# A nanobody against a MerR-type helix-turn-helix domain

This site poses a problem of mixed chemistry: a binder must cover leucine-rich helices while satisfying the charged side chains and exposed backbone around them. The target is an HTH merR-type domain-containing protein from the Parcubacteria group, possibly a single domain of it.

Target sequence: MNDRFITIKQAAALLDVTPLTLRNWDKKGLLAAYRHPVNNYRLYRHADIENLLLQIKQPNRLVAQEPPPVQRLQVNFEDGG

Starting nanobody (VHH): QVQLVETGGGLVQAGGSLRLSCAASGSTSSLYAVGWFRQAPGKEREFVATILWRSGFAYYADSVKGRFTISRDNGKNMVYLQMHSLKPEDTAIYYCAAAKHLAGARSESYDYWGQGTQVTVSS

Here is the predicted structure of the unmutated complex.
Amino acid sequence: MNDRFITIKQAAALLDVTPLTLRNWDKKGLLAAYRHPVNNYRLYRHADIENLLLQIKQPNRLVAQEPPPVQRLQVNFEDGG
Amino acid sequence: QVQLVETGGGLVQAGGSLRLSCAASGSTSSLYAVGWFRQAPGKEREFVATILWRSGFAYYADSVKGRFTISRDNGKNMVYLQMHSLKPEDTAIYYCAAAKHLAGARSESYDYWGQGTQVTVSS
């Protein structure tokens, strides 16, 4: 099962929030991002976005969590299309 | 103010299909999400599916994933829940709900509710 990863700009548009909001959510552990192995840019797993929406309790009062350790995305080469 | 009206409920045999419709009216330009919840007799209201208004991103409860599809008609302020492979366990009153702020799977995050439409799945 392949995970889909999208850029911060794509994730922000999907969720209708700002990229700043997503960076803040990453820092607070509310929606942790992965880091691209070459350029260190934030990448968001599509399944994590779905899980956030499934678990969110109070959208205007999201409670900060202890941030997880930074996770770096491993490069997976999969043939097919 | 947003008003929601559900239609399309009814009686269907197990394995059958139904499509529910939710007509949204009023100040709909600022909606964040529209979703479906359901409540069976003696049970708590449960999340079914939601579609995000601007992006069209849809997400589902595990119990309906692969069987139900939520969609939106951008030109008509209509939201649909296409239900396939219906089971007796899907029997419930289905409610359309809308939110103007970030909302997930919790009913408390939705500010506007329809009256509900009954879906009954016979074995």

Numbering is sequential along each chain, with no antibody scheme. The structures are models, and every verdict on binding comes from calculation rather than experiment.

At the start, the binder's CDR1 and CDR2 meet target L14, L15 and D16, with CDR2 extending to the helix that carries target H46 through L54. CDR3 reaches target W25 and the stretch from L53 to P59. Each step makes replacements in the working design, the best so far, and is compared with it.

## CDR2 and CDR3 along the leucine patch

Step 1 is L52I/R106H. Binder L52, in CDR2, rests on target L15, and binder R106, in CDR3, lies against target K57. The pair is predicted to stabilize the complex, and both replacements enter the working design. I52 keeps the L15 contact, while H106 touches target Q55 and K57 and hydrogen-bonds to the target's L54 backbone. Binder S109 also trades its contact with target P59 for a bond to the K57 backbone. Removing a positive charge beside a lysine may help, though neither replacement is isolated.

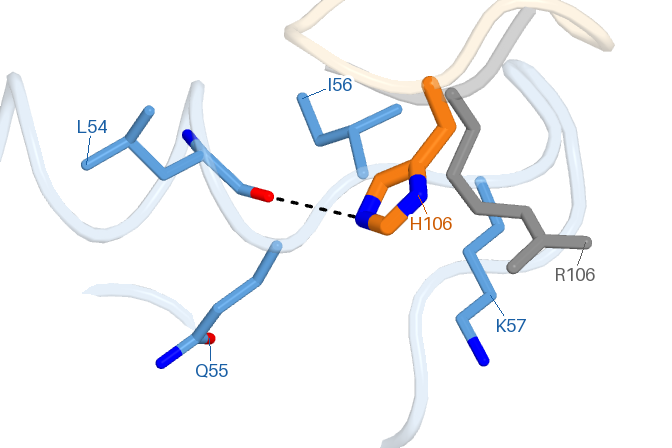
R106H beside target L54 to K57, with the old side chain gray, the new one orange and target residues blue. Each close-up shows one of several predicted models, with close polar atoms joined by dashes; the description keeps to bonds found in a majority of the models.

Step 2, I52W/S109Y, puts aromatic rings in place of the isoleucine on target L15 and the serine bonded to the target's K57 backbone. The result is a large predicted destabilization. The variant cannot be placed reliably on the target, so its contacts are unknown; either ring could be too bulky.

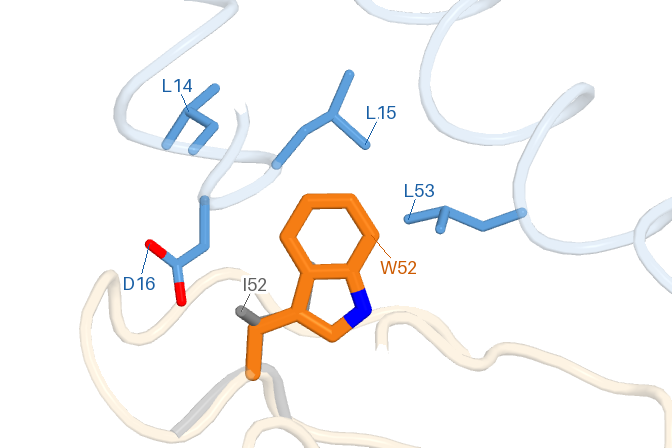
I52W laid onto the earlier pose, near target L14, L15, D16 and L53.

Step 3 makes S55T/S109D. Binder S55, in CDR2, touches target L14 and hydrogen-bonds to its backbone, while S109 bonds to the target's K57 backbone. The complex is predicted to be far less stable. T55 retains both interactions and adds target D16, and D109 moves its backbone bond to target Q58. These contacts do not explain the loss.

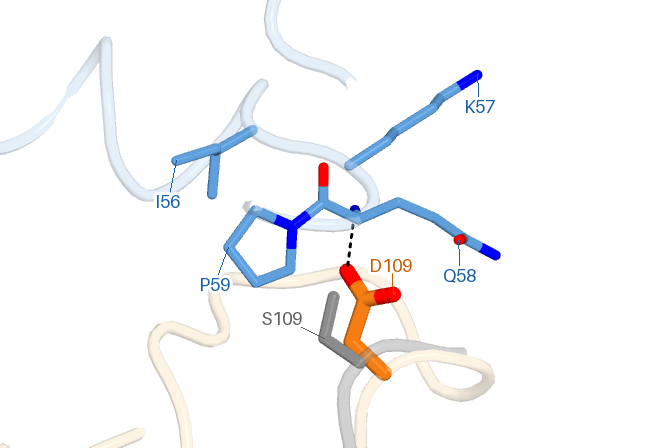
S109D beside target I56, K57, Q58 and P59.

## The backbone at target L14 and L15

Step 4, Y32L/S55I, changes both binder residues that hydrogen-bond to this backbone: Y32 in CDR1, which bonds to target L15 and touches L15 and D16, and S55, which bonds to target L14. This is predicted to destabilize the complex severely, and no dependable binding geometry emerges. Neither new side chain can form a hydrogen bond, which may leave the target's backbone unsatisfied.

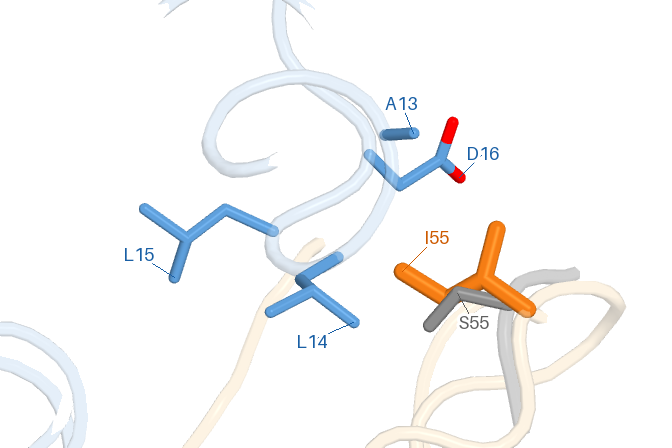
S55I laid onto the earlier pose, beside target A13 to D16.

In step 5, S55N/S109R replaces the serines bonded to the backbone of target L14 and K57. Predicted stability falls sharply, and the binder's position is uncertain. Asparagine may not reproduce serine's short reach, and arginine brings positive charge near target K57.

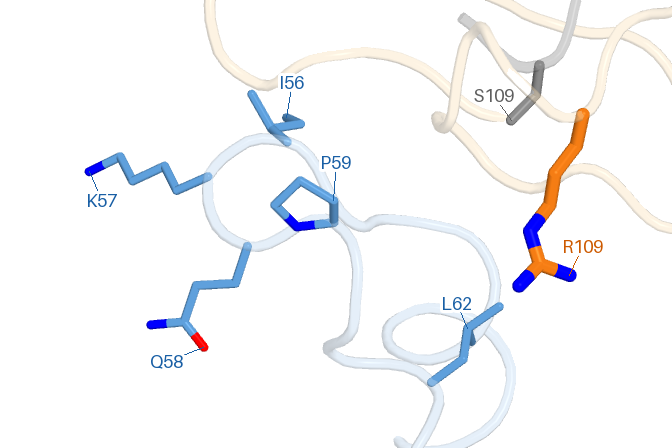
S109R near target I56, K57, Q58, P59 and L62.

Step 6 is S55G/G104N. It removes the binder's serine side chain at target L14 and enlarges a CDR3 glycine that only grazes target L53 and I56. The pair is predicted to be strongly destabilizing, with no trustworthy model of the interface. A lost hydroxyl or a polar amide pushed against hydrophobic residues could each be responsible.

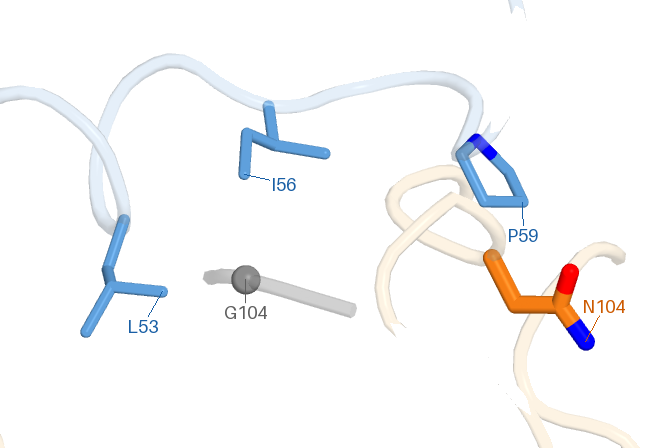
G104N laid onto the earlier pose, near target L53, I56 and P59.

## The aromatic residues and their neighbors

Step 7 makes Y32W/F57W. Binder Y32 sits at target L15 and D16, and binder F57, in CDR2, nestles among target L14, H46, I49 and L53. The two tryptophans are predicted to destabilize the complex. W32 keeps the bond to the L15 backbone but stops packing against that residue, while W57 adds target E50 and a hydrogen bond to H46. Extra contacts do not ensure a better fit, and the larger rings may sit less comfortably.

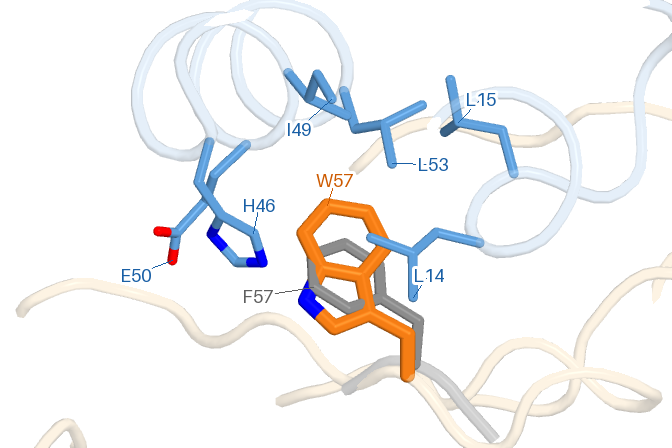
F57W among target L14, L15, H46, I49, E50 and L53.

Step 8, R54N/S55Y, replaces the CDR2 arginine that forms a salt bridge with target D16 and the serine bonded to target L14. A large destabilization is predicted. N54 has no persistent partner, and Y55 lies on target A13 and L14 without the hydrogen bond. Binder Y32 shifts its bond from L15 to L14, binder I52 leaves L15, and binder L102 leaves target W25. Losing both polar anchors seems to displace the wider interface.

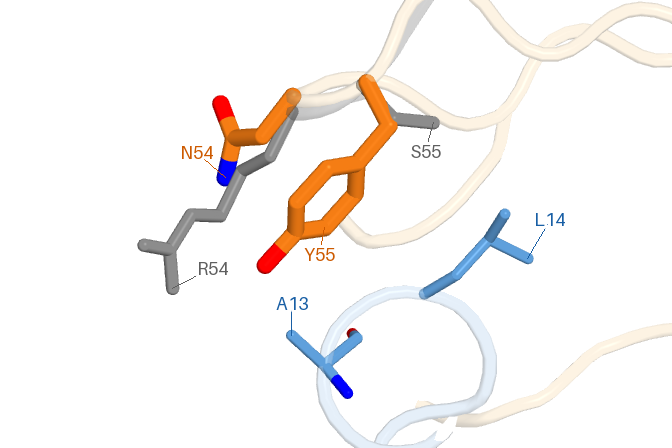
R54N/S55Y near target A13 and L14, with the old binder laid onto the new pose.

Step 9 is Y59S/G104L. Binder Y59, in CDR2, covers target L53 and L54, and G104 skims target L53 and I56. The complex is predicted to lose much of its stability. S59 reaches only L53, and although L104 contacts L53 and I56, binder L102 loses I56. The new leucine may displace its neighbor while the serine leaves target L54 less covered.

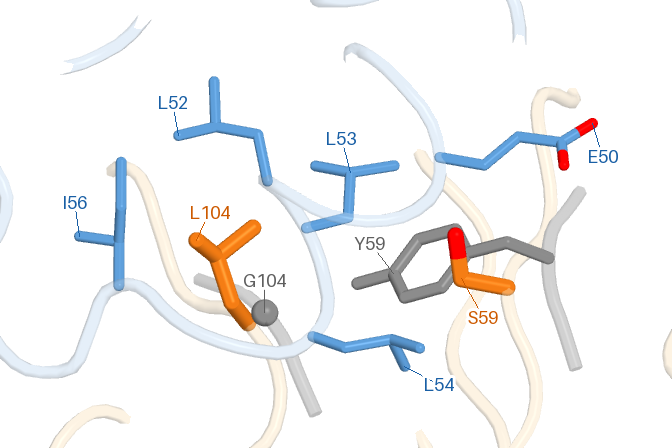
Y59S/G104L beside target E50, L52, L53, L54 and I56.

## The hydrophobic surface around target W25 and L53

Step 10 makes F57Q/L102V. Binder F57 contacts target L14, H46, I49 and L53, and binder L102, in CDR3, contacts target W25, I56 and P59. Together the replacements are predicted to destabilize the complex greatly, and modelling yields no convincing arrangement. Glutamine is a polar substitute for the ring, and valine may be too short to span its patch.

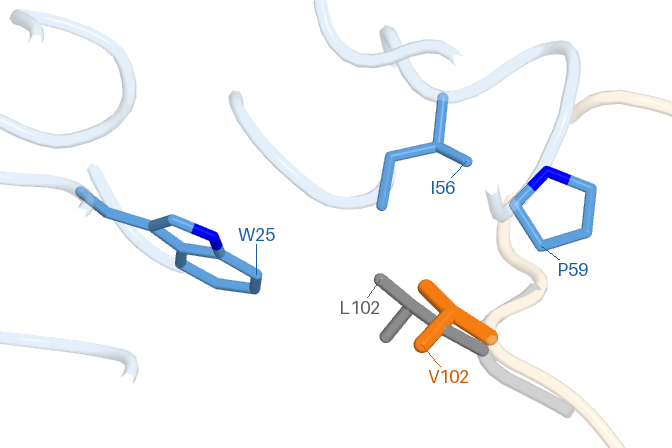
L102V laid onto the earlier pose, facing target W25, I56 and P59.

Step 11, Y59D/L102G, removes the binder's ring over target L53 and L54 and its leucine against target W25, I56 and P59. The predicted destabilization is again large, and the docking is unresolved. Glycine probably leaves a gap, while aspartate puts a charge near leucines and the target's acidic E50.

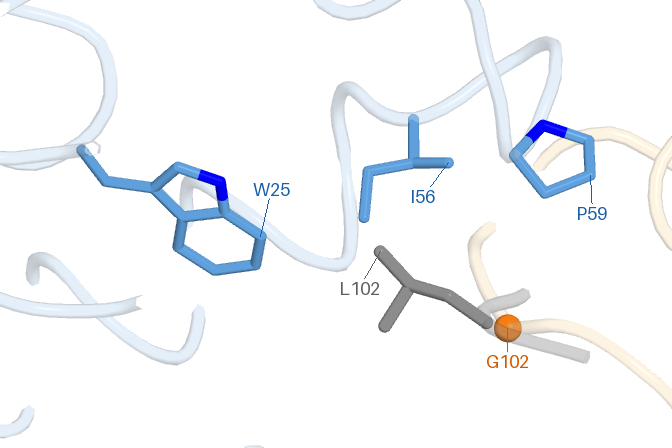
L102G laid onto the earlier pose, facing target W25, I56 and P59.

Step 12 is L102F/S109A, changing that same leucine at target W25, I56 and P59 and the serine bonded to the target's K57 backbone. This pair is predicted to stabilize the complex, and both replacements are carried forward. F102 keeps the leucine's partners and adds target V17 and L53, whereas A109 makes no lasting contact. Fuller coverage of the hydrophobic patch is a plausible reason, although alanine's share is unknown. The S109 hydrogen bond appears dispensable here.

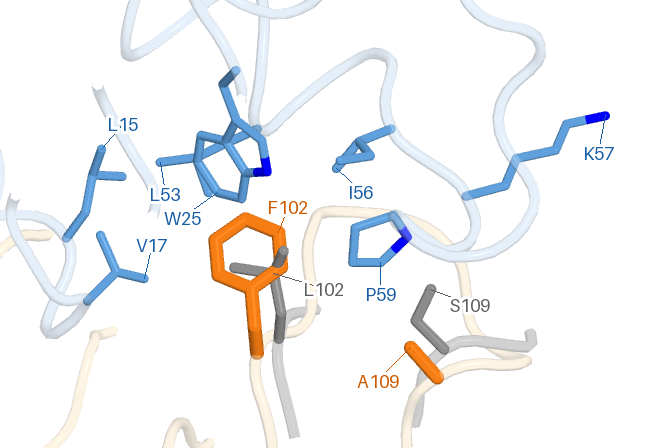
L102F/S109A near target L15, V17, W25, L53, I56, K57 and P59.

## The flanks of target L14 and L15

Step 13 makes S55G/F57Y. Binder S55 bonds to the target's L14 backbone, and binder F57 now touches target L14, H46, E50 and L53. The change is predicted to destabilize the complex heavily. G55 loses the bond and merely brushes target A13, while Y57 keeps the ring's contacts except E50. The missing serine is a reasonable suspect, but tyrosine's added hydroxyl may also cost something.

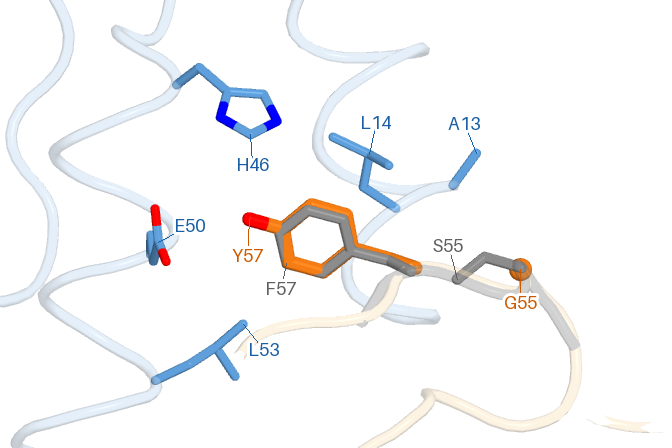
S55G/F57Y near target A13, L14, H46, E50 and L53.

Step 14, Y32D/I52V, alters two binder residues on target L15, of which Y32 also bonds to its backbone and touches target D16. Predicted stability drops steeply, leaving no credible placement for the binder. Aspartate may repel D16, and both smaller side chains offer L15 less cover.

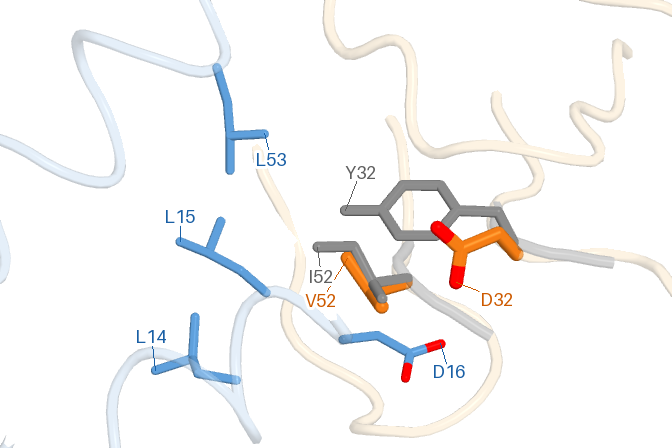
Y32D/I52V laid onto the earlier pose, near target L14, L15, D16 and L53.

## CDR3 and CDR2 around target L53 and I56

Step 15 is G104R/H106Y. Binder G104 lightly contacts target L53 and I56, and H106 now bonds to the target's Q55 backbone and touches I56 and K57. The prediction is a major destabilization, with the interface left undefined. Arginine may find no room at the glycine's position, and tyrosine may not reproduce histidine's bond.

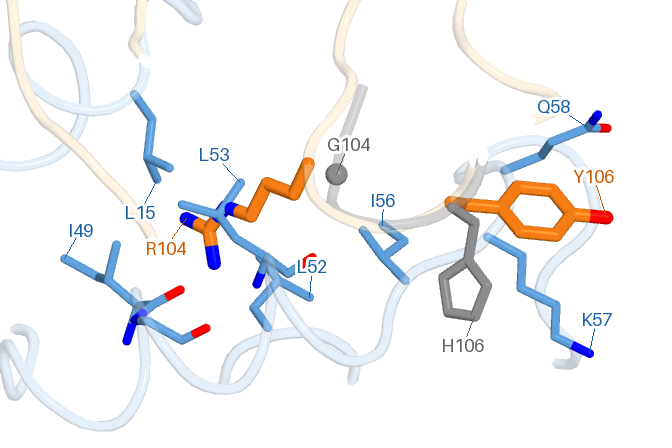
G104R/H106Y laid onto the earlier pose, near target L53, I56, K57 and Q58.

Step 16 makes Y59P/F102M. Binder Y59 covers target L53 and L54, and F102 spans target V17, W25, L53, I56 and P59. Predicted stability is essentially unchanged, so the working design stays. The new proline keeps both leucine contacts, and M102 touches target W25, L52 and I56. Binder I52 moves from target L15 to L53, and H106 bonds to the target's L54 backbone. Both replacements are nonpolar, which may let the interface repack at little net cost.

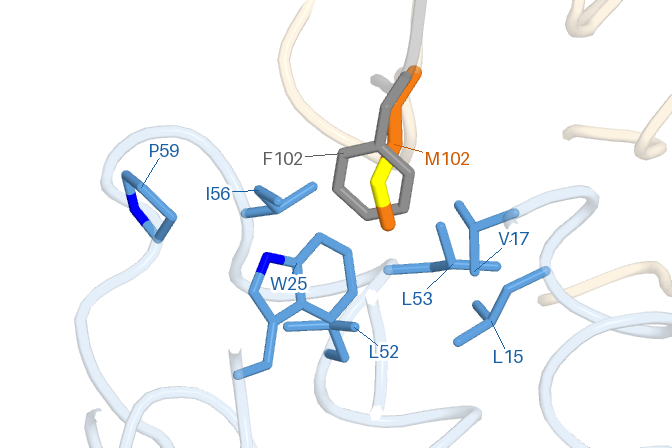
F102M among target L15, V17, W25, L52, L53, I56 and P59.

Step 17, I52L/G104S, restores the binder's original leucine at target L15 and adds a small side chain to the glycine beside target L53 and I56. The complex is predicted to be strongly destabilized, and no reliable pose is found. Leucine was accommodated in the starting design, so suspicion leans toward S104. The glycine may provide clearance or a loop conformation that other residues cannot.

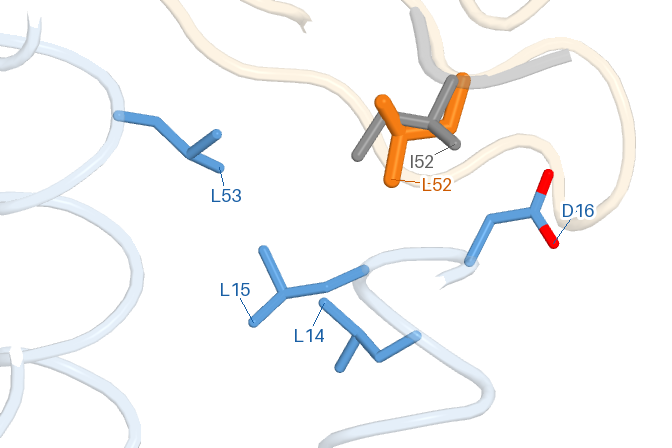
I52L laid onto the earlier pose, near target L14, L15, D16 and L53.

## The assembled interface

The best design is the one from step 12, carrying L52I/L102F/R106H/S109A. It is predicted to form a much more stable complex than the starting nanobody, with moderate confidence in the modelled interface.

Final sequence: QVQLVETGGGLVQAGGSLRLSCAASGSTSSLYAVGWFRQAPGKEREFVATIIWRSGFAYYADSVKGRFTISRDNGKNMVYLQMHSLKPEDTAIYYCAAAKHFAGAHSEAYDYWGQGTQVTVSS

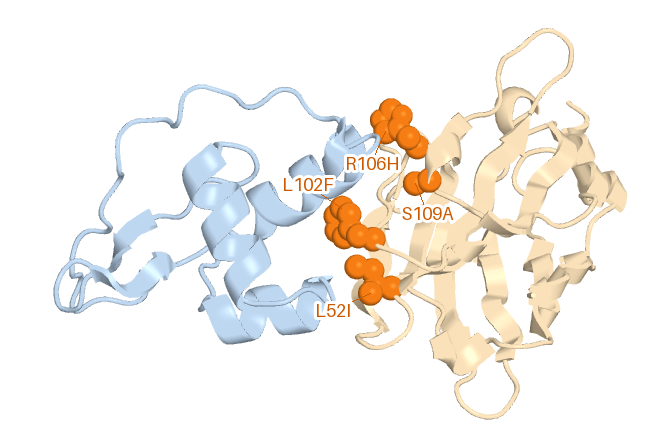
The final complex, with the target pale blue, the binder pale orange and side chains that differ from the start as orange spheres.

## What this target wants from a binder

The predictions favor hydrophobic cover held by polar anchors, though paired replacements make each single preference an inference. On the binder, that means an aliphatic residue such as I52 on target L15, phenylalanine at 57 between target L14 and L53, and a large nonpolar residue such as F102 over target W25 and I56. Binder position 59 needs to cover target L53 and L54, as tyrosine and proline both do.

The favored anchors are binder Y32 and S55 on the target's L15 and L14 backbone, R54 against target D16, and H106 on the backbone near target Q55. Binder F47 on target L54, the salt bridge from binder K65 to target E50, and the backbone bond from binder A105 to target L53 also carry the interface, but are never varied.

The predictions argue against replacing binder S55 or G104, since every pair that does so fares far worse. They also disfavor tryptophan at binder 32, 52 or 57, short or polar residues on the hydrophobic patches, and bulky or charged residues at binder 109.